# Fitting a minibinder to a hydrophobic patch ringed with charge

The site on this target, a putative Se/S carrier protein-like domain-containing protein from Tissierellia, posed a problem of mixed chemistry. Its Ile18, Val33, Ile34, Pro35 and Leu46 offered a hydrophobic surface, bordered by basic residues such as Lys32, Arg38 and Arg49 and by the acids Glu4 and Glu21. A binder had to cover the greasy part while accommodating the charges around it. None of these binders was made or assayed, so every structure and outcome here is a prediction.

Target sequence: MIKEEFCVAVFNSTNHAIQGERILKDRNIKIKVIPTPREITASCGLSIRFDKNFLEEVLSCIQSTSLNIKGIYEIMRENGKRIVSKVY

Starting binder: MSEEEYILQVIRIFIERVNLKERLKGKKLSVEEIINEFYDFVDDEEDDEEFWILLKERFKEFLKQEEQ

This is the structural model for those sequences.
């Protein structure tokens, strides 16, 4: 019932996260700014959640814009168990 | 990081974000808007419902102190 598959972009600073939010919104990527999940170590406590179907488009933005991302993680939940995988 | 450290980090980063939004827009958010923004910020369909309830309670306590 509940979909638990999504990606989280993490950043080195609050300014990078805010710039990332703007860039991804301008590209019409559906995003949500969230606190960085406890399971992920990052320099900045702001992260961006997006559907994993946008992963390739987000990766393309890294090469073509000023998007500055420390890393991207995929978060999946299977039978109540949370699985976190680094994908970038 | 301990749970208490994480809670404080979440509140701090949220306030930083609100301050930046207010500066960019040139408008203050009302207390009701701030509370709704925080709930949306932390309401991420997590299984740990007890933790998110605690976090929301800690934020309300933080706001009461600021109203003095």

In this 68-residue minibinder, helix 1 ran from the target's Arg38 past Leu46 to Ile18. Helix 2 placed Phe41 on the hydrophobic patch, an acidic loop reached the target's Arg77 and Arg82, and helix 3 set Phe51 against Arg38. Each variant was built on the baseline, the best design up to that point, and compared with it. All swaps were in the binder.

## I13V+L24E+E45A

I13V+L24E+E45A ranked better and became the baseline. In helix 2, the binder's Glu45 had sat near the target's like-charged Glu4, whereas Ala45 rested against the target's Pro35. In helix 1, Val13 kept isoleucine's contacts with the target's Gly45 and Leu46, and position 24 had no lasting partner before or after. Relief of repulsion was a plausible contributor, though the swaps were not separated.

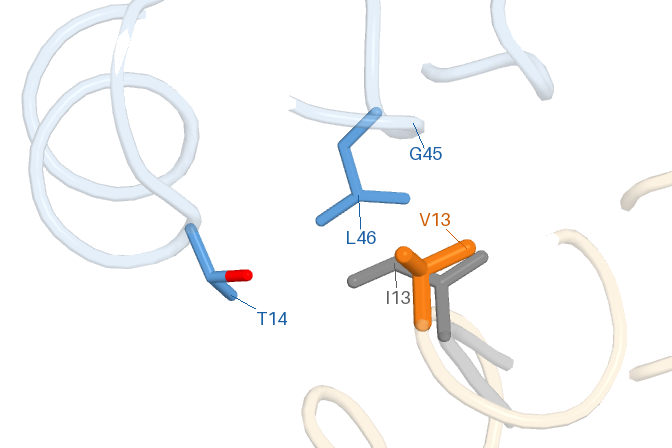
I13V near the target's Thr14, Gly45 and Leu46, with the old side chain in gray, the new one in orange and target residues in blue. The close-ups each come from a single predicted structure, whose polar contacts are dashed; the text goes by what most predictions agree on, which may be fewer bonds.

## F41M+D48G+F51L

Predicted binding was weaker with F41M+D48G+F51L. The binder's Phe41 had covered the target's Val33, Ile34, Pro35 and Leu46, but Met41 only grazed Pro35. Leu51 lost phenylalanine's contact with the target's Arg38, and Gly48 gave up the loop aspartate's faint one. The binder shifted, losing its Tyr6 hydrogen bond and Arg17 salt bridge. Removing both rings may have left it poorly seated.

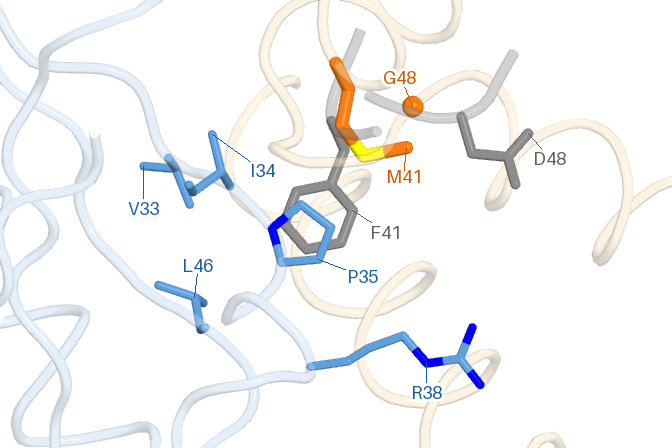
F41M and D48G with the target's Val33, Ile34, Pro35, Arg38 and Leu46.

## L20R+F41M+D47W

L20R+F41M+D47W came out far behind in the prediction. The binder's Leu20 had lain against the target's Ile18; Arg20 paired with the target's Glu21 but also approached the positive Arg22. Met41 made no persistent contact, and Trp47 traded the loop's salt bridge to the target's Arg77 for contact with Pro35. The binder moved again, and the new contacts apparently could not replace the old.

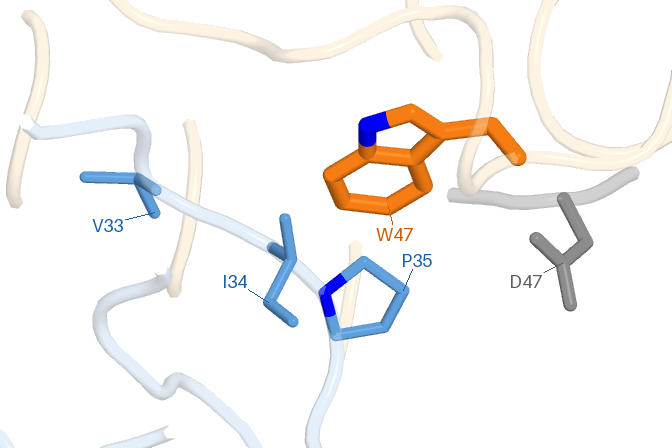
D47W near the target's Val33, Ile34 and Pro35, with the old binder overlaid on the new pose.

## F41R+D47L

F41R+D47L ranked far worse. No reliable binding arrangement emerged, so the new contacts could not be read. The swaps put a charge where the binder's Phe41 had met hydrophobic surface and removed the acid that had paired with the target's Arg77. Either could have been costly.

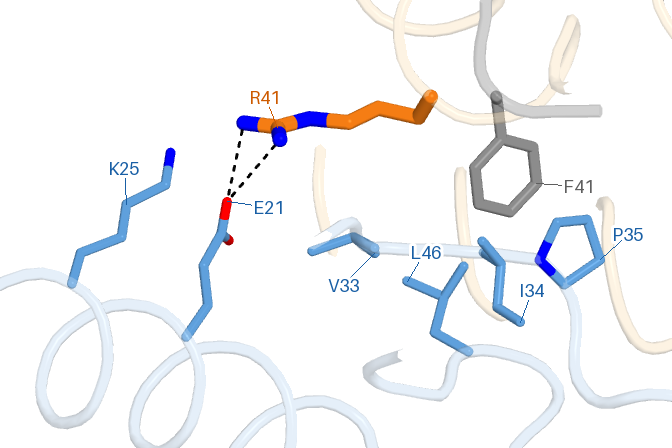
F41R with the target's Glu21, Lys25, Val33, Ile34, Pro35 and Leu46.

## R17Y+W52I

With R17Y+W52I, predicted affinity rose, and both swaps were carried forward. The binder's Arg17 had formed a salt bridge with the target's Glu21 while touching Val33 and Leu46. Tyr17 kept those neighbors, added Ile18 and hydrogen-bonded to Glu21, which also gained a salt bridge from the binder's Lys21.

A ring tipped with a hydroxyl suits such a boundary between greasy and charged surface. Position 52 in helix 3 had no regular target contact with either residue, so tyrosine was the likelier cause, although it was not tested alone.

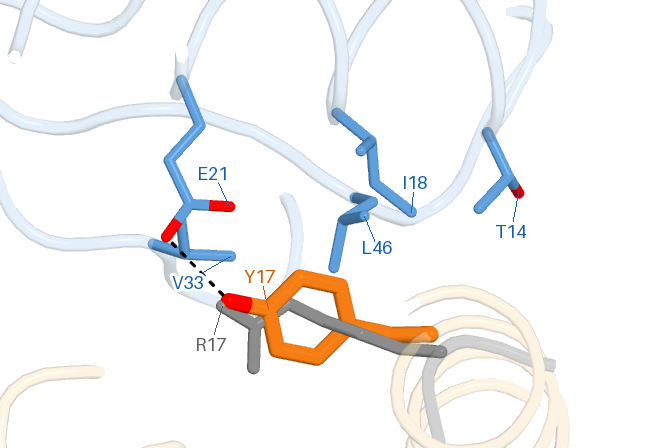
R17Y among the target's Thr14, Ile18, Glu21, Val33 and Leu46.

## Y6E

Y6E ranked worse. Early in helix 1, the binder's Tyr6 had leaned on the target's Arg38 and hydrogen-bonded to the backbone of Thr36. Glu6 stayed against Arg38 and formed a salt bridge with it, but lost the backbone bond. An exposed ion pair competes with water, and was probably worth less than the tyrosine's fit.

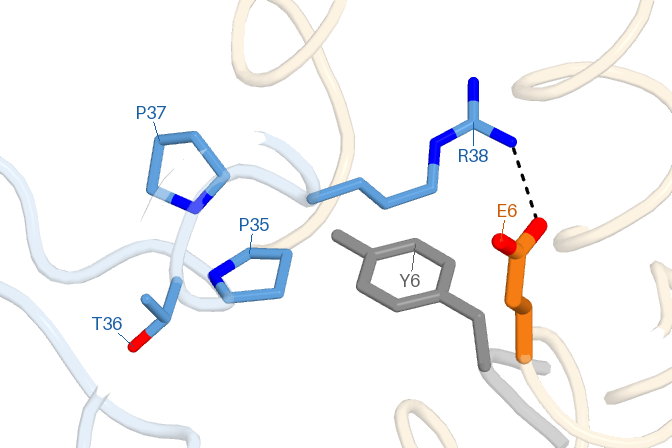
Y6E beside the target's Pro35, Thr36, Pro37 and Arg38.

## F41Q+F51Y

F41Q+F51Y came out about level in the prediction, leaving the baseline unchanged. The binder's Gln41 still lay across the target's Val33, Ile34 and Pro35, though it lost Leu46. Tyr51 met the target's Arg38 as phenylalanine had. A ring at position 41 was therefore not indispensable, at least in this pairing.

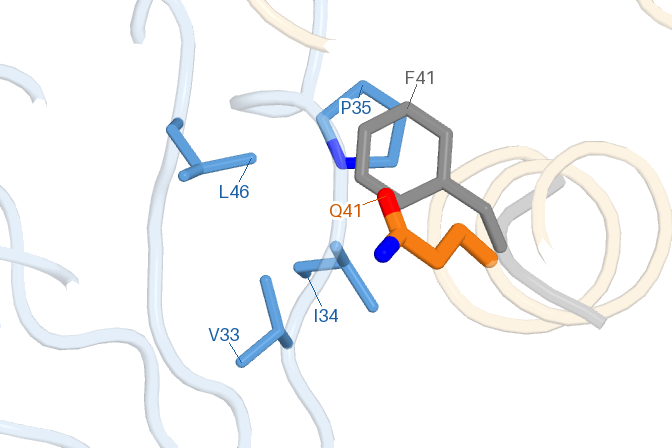
F41Q over the target's Val33, Ile34, Pro35 and Leu46.

## Y6K+E24D+D44E

Predicted affinity fell sharply with Y6K+E24D+D44E. The binder's Lys6 lost the bond to the target's Thr36 and brought positive charge beside Arg38. Asp24 kept the salt bridge that Glu24 had by then formed with the target's Arg22. In helix 2, Asp44 had paired with the target's Lys32; Glu44 rested against it and engaged Arg49 through a salt bridge and a backbone hydrogen bond.

The binder's Val10 and Asp40 also lost contacts. Lys6 looked the likeliest liability, but was not isolated.

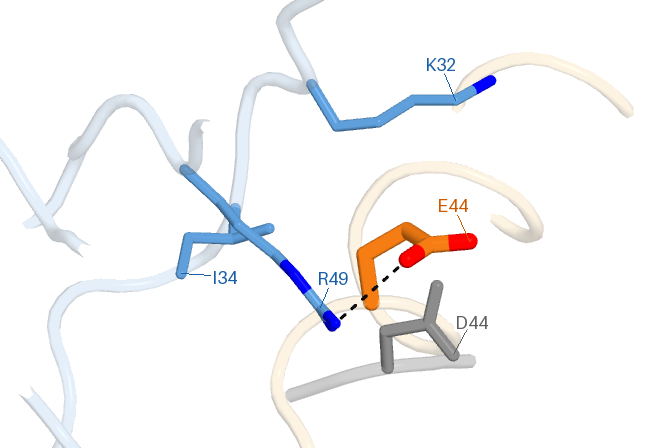
D44E with the target's Lys32, Ile34 and Arg49.

## Y17E+K21E+F41A

Y17E+K21E+F41A ranked far worse, and the model could not place the binder with any certainty. Acids replaced both binder residues that had bonded to the target's Glu21, inviting repulsion, while alanine removed most of the side chain that had covered the target's Val33 through Pro35. The individual costs remained unknown.

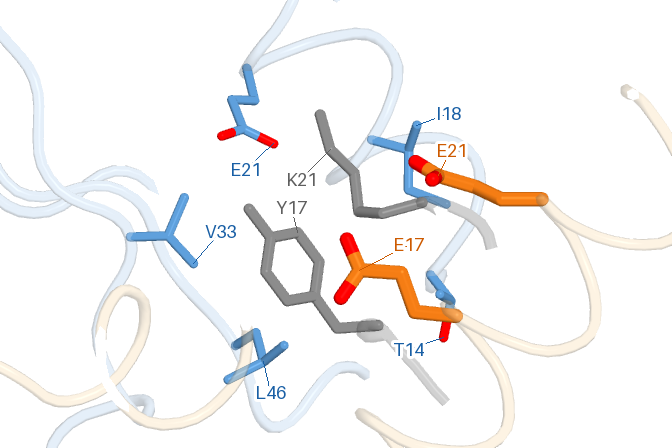
Y17E and K21E near the target's Thr14, Ile18, Glu21, Val33 and Leu46.

## Q9M

Q9M left predicted binding essentially unchanged and was not kept. In helix 1, the binder's Gln9 had only brushed the target's Gly45, and Met9 settled against it more fully. Glycine has no side chain to bury, which may be why the closer fit brought little.

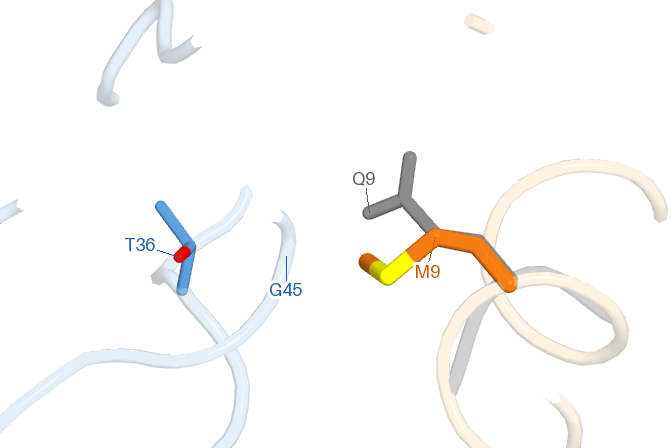
Q9M beside the target's Thr36 and Gly45.

## Y6H+K21R+D40N

Y6H+K21R+D40N came out behind in the prediction. The binder's His6 stayed against the target's Arg38 but lacked tyrosine's bond to Thr36. Arg21 preserved the salt bridge to the target's Glu21 while nearing its positive Lys25. Asn40, in helix 2, kept a backbone hydrogen bond to the target's Lys32 but lost the salt bridge. Each conservative-looking swap thus had a possible cost.

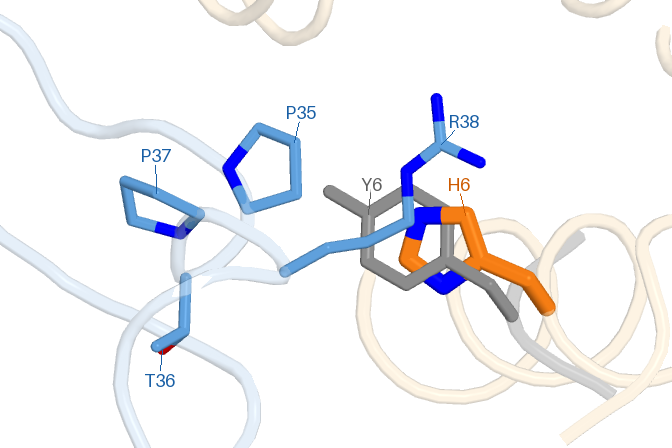
Y6H beside the target's Pro35, Thr36, Pro37 and Arg38.

## F51E

Predicted binding weakened with F51E. The binder's Glu51 formed a salt bridge with the target's Arg38, where the phenylalanine ring had rested. Elsewhere, the binder's Glu46 gained contacts, but its Tyr6 lost the Thr36 bond and its Asp40 the Lys32 salt bridge. As at position 6, a ring seemed a better neighbor for this arginine than an acid.

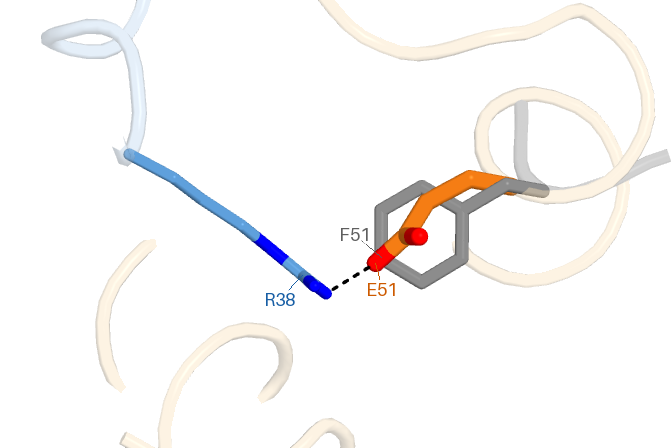
F51E next to the target's Arg38.

## D44N

D44N ranked far better and became the baseline. The binder's Asp44 had formed a salt bridge with the target's Lys32; neutral Asn44 lay against that lysine and made a backbone hydrogen bond to Arg49. The binder's Glu46 left the target's Arg38 to pair with Arg49 and touch Phe6, despite nearing Glu4, while the binder's Asp40 let go of Lys32.

This large gain belonged to a single swap. Removing a charge from a stretch crowded with acids may have let the loop settle more favorably. Glu44 had made similar contacts earlier, but it retained the charge and came with other swaps.

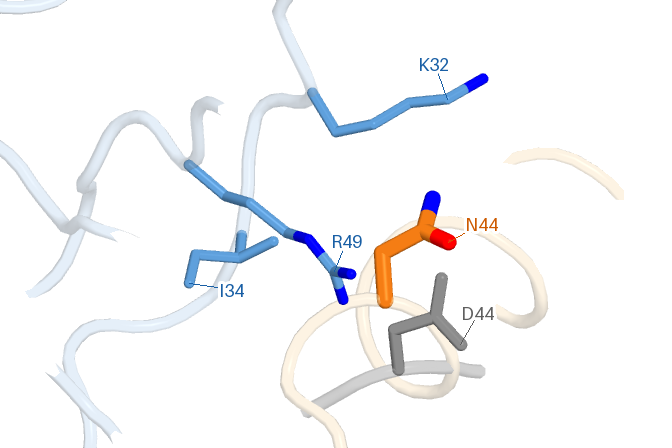
D44N with the target's Lys32, Ile34 and Arg49.

## Y6E on the Asn44 baseline

This time Y6E ranked far worse. The binder's Glu6 abandoned the target's Thr36 and Arg38 for Asn15, touching it and hydrogen-bonding to its backbone, and the binder's Gln9 lost the target's Gly45. The result suggested that Tyr6 helped hold this end of helix 1 in place.

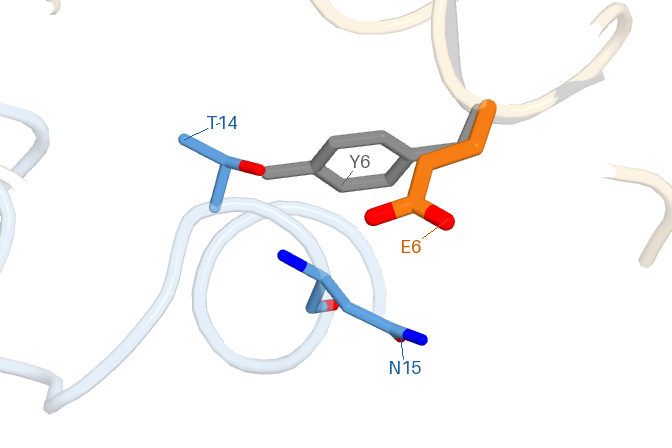
Y6E near the target's Thr14 and Asn15, with the old binder overlaid on the new pose.

## Y17W+K21I+E46A

Predicted binding was much weaker with Y17W+K21I+E46A. The binder's Trp17 retained only the target's Val33 from tyrosine's partners, and Ile21 lost the salt bridge to the target's Glu21. In the loop, Ala46 gave up Glu46's links to the target's Phe6, Arg49 and Arg77, merely skimming Arg38, Glu39 and Arg82. The binder's Asp47 and Asp48 lost salt bridges too, so the damage was probably spread across helix and loop.

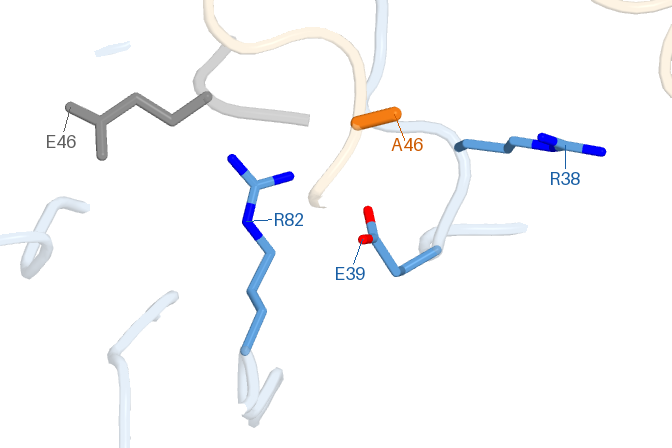
E46A near the target's Arg38, Glu39 and Arg82, with the old binder overlaid on the new pose.

## Y6K+K21T+F41L

Y6K+K21T+F41L fell far behind in the prediction, and the binder adopted a different orientation. Its Lys6 lay against the target's Asn15, away from Thr36 and Arg38, and Thr21 no longer reached the target's Glu21. Leu41 touched the target's Gly45 and Leu46, bonding backbone to backbone with Gly45, but left Val33 through Pro35. Changing several anchors together probably undid the original fit.

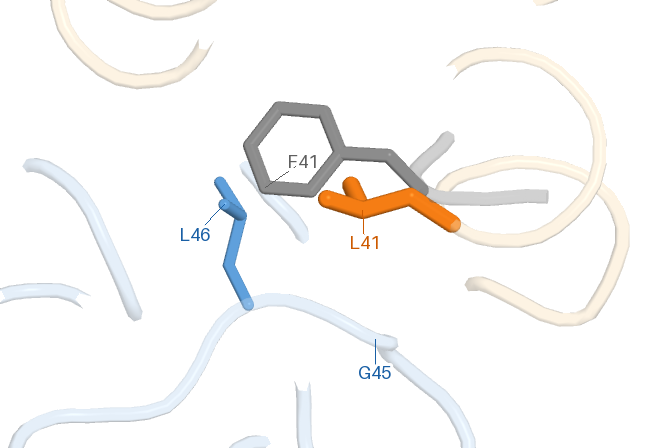
F41L with the target's Gly45 and Leu46, with the old binder overlaid on the new pose.

## The final design

The best design carried I13V+R17Y+L24E+D44N+E45A+W52I. It ranked far better than the start, with a confidently predicted interface.

Final binder: MSEEEYILQVIRVFIEYVNLKEREKGKKLSVEEIINEFYDFVDNAEDDEEFIILLKERFKEFLKQEEQ

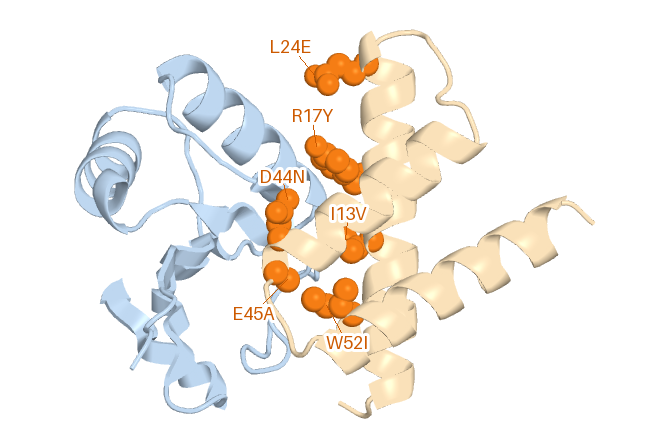
The final complex, with the target in pale blue, the binder in pale orange and side chains that differ from the start as orange spheres.

## What this target wants from a binder

The predictions favored tyrosine at binder position 6, bridging the target's Thr36 backbone and Arg38, and at position 17, spanning hydrophobic surface and Glu21. The binder's Val10, Val13, Leu20 and Phe41 supplied nonpolar cover. Position 41 seemed to need a side chain lying across the target's Val33 through Pro35, which glutamine also managed. Position 51 favored a ring against the target's Arg38.

Around the rim, the best model paired the binder's Lys21 with the target's Glu21, and its acids at 24 and 46 to 48 with target arginines. Neutral asparagine at binder position 44 was the clearest single gain, with a small, uncharged residue at 45 a plausible help.

The predictions argued against trading the rings at binder positions 6 and 51 for acids, even when a salt bridge resulted. Less directly, since these swaps came in groups, they disfavored placing like charges near the target's Arg38 or Glu21, stripping acids from the binder's loop, and putting methionine, leucine, alanine or arginine at binder position 41.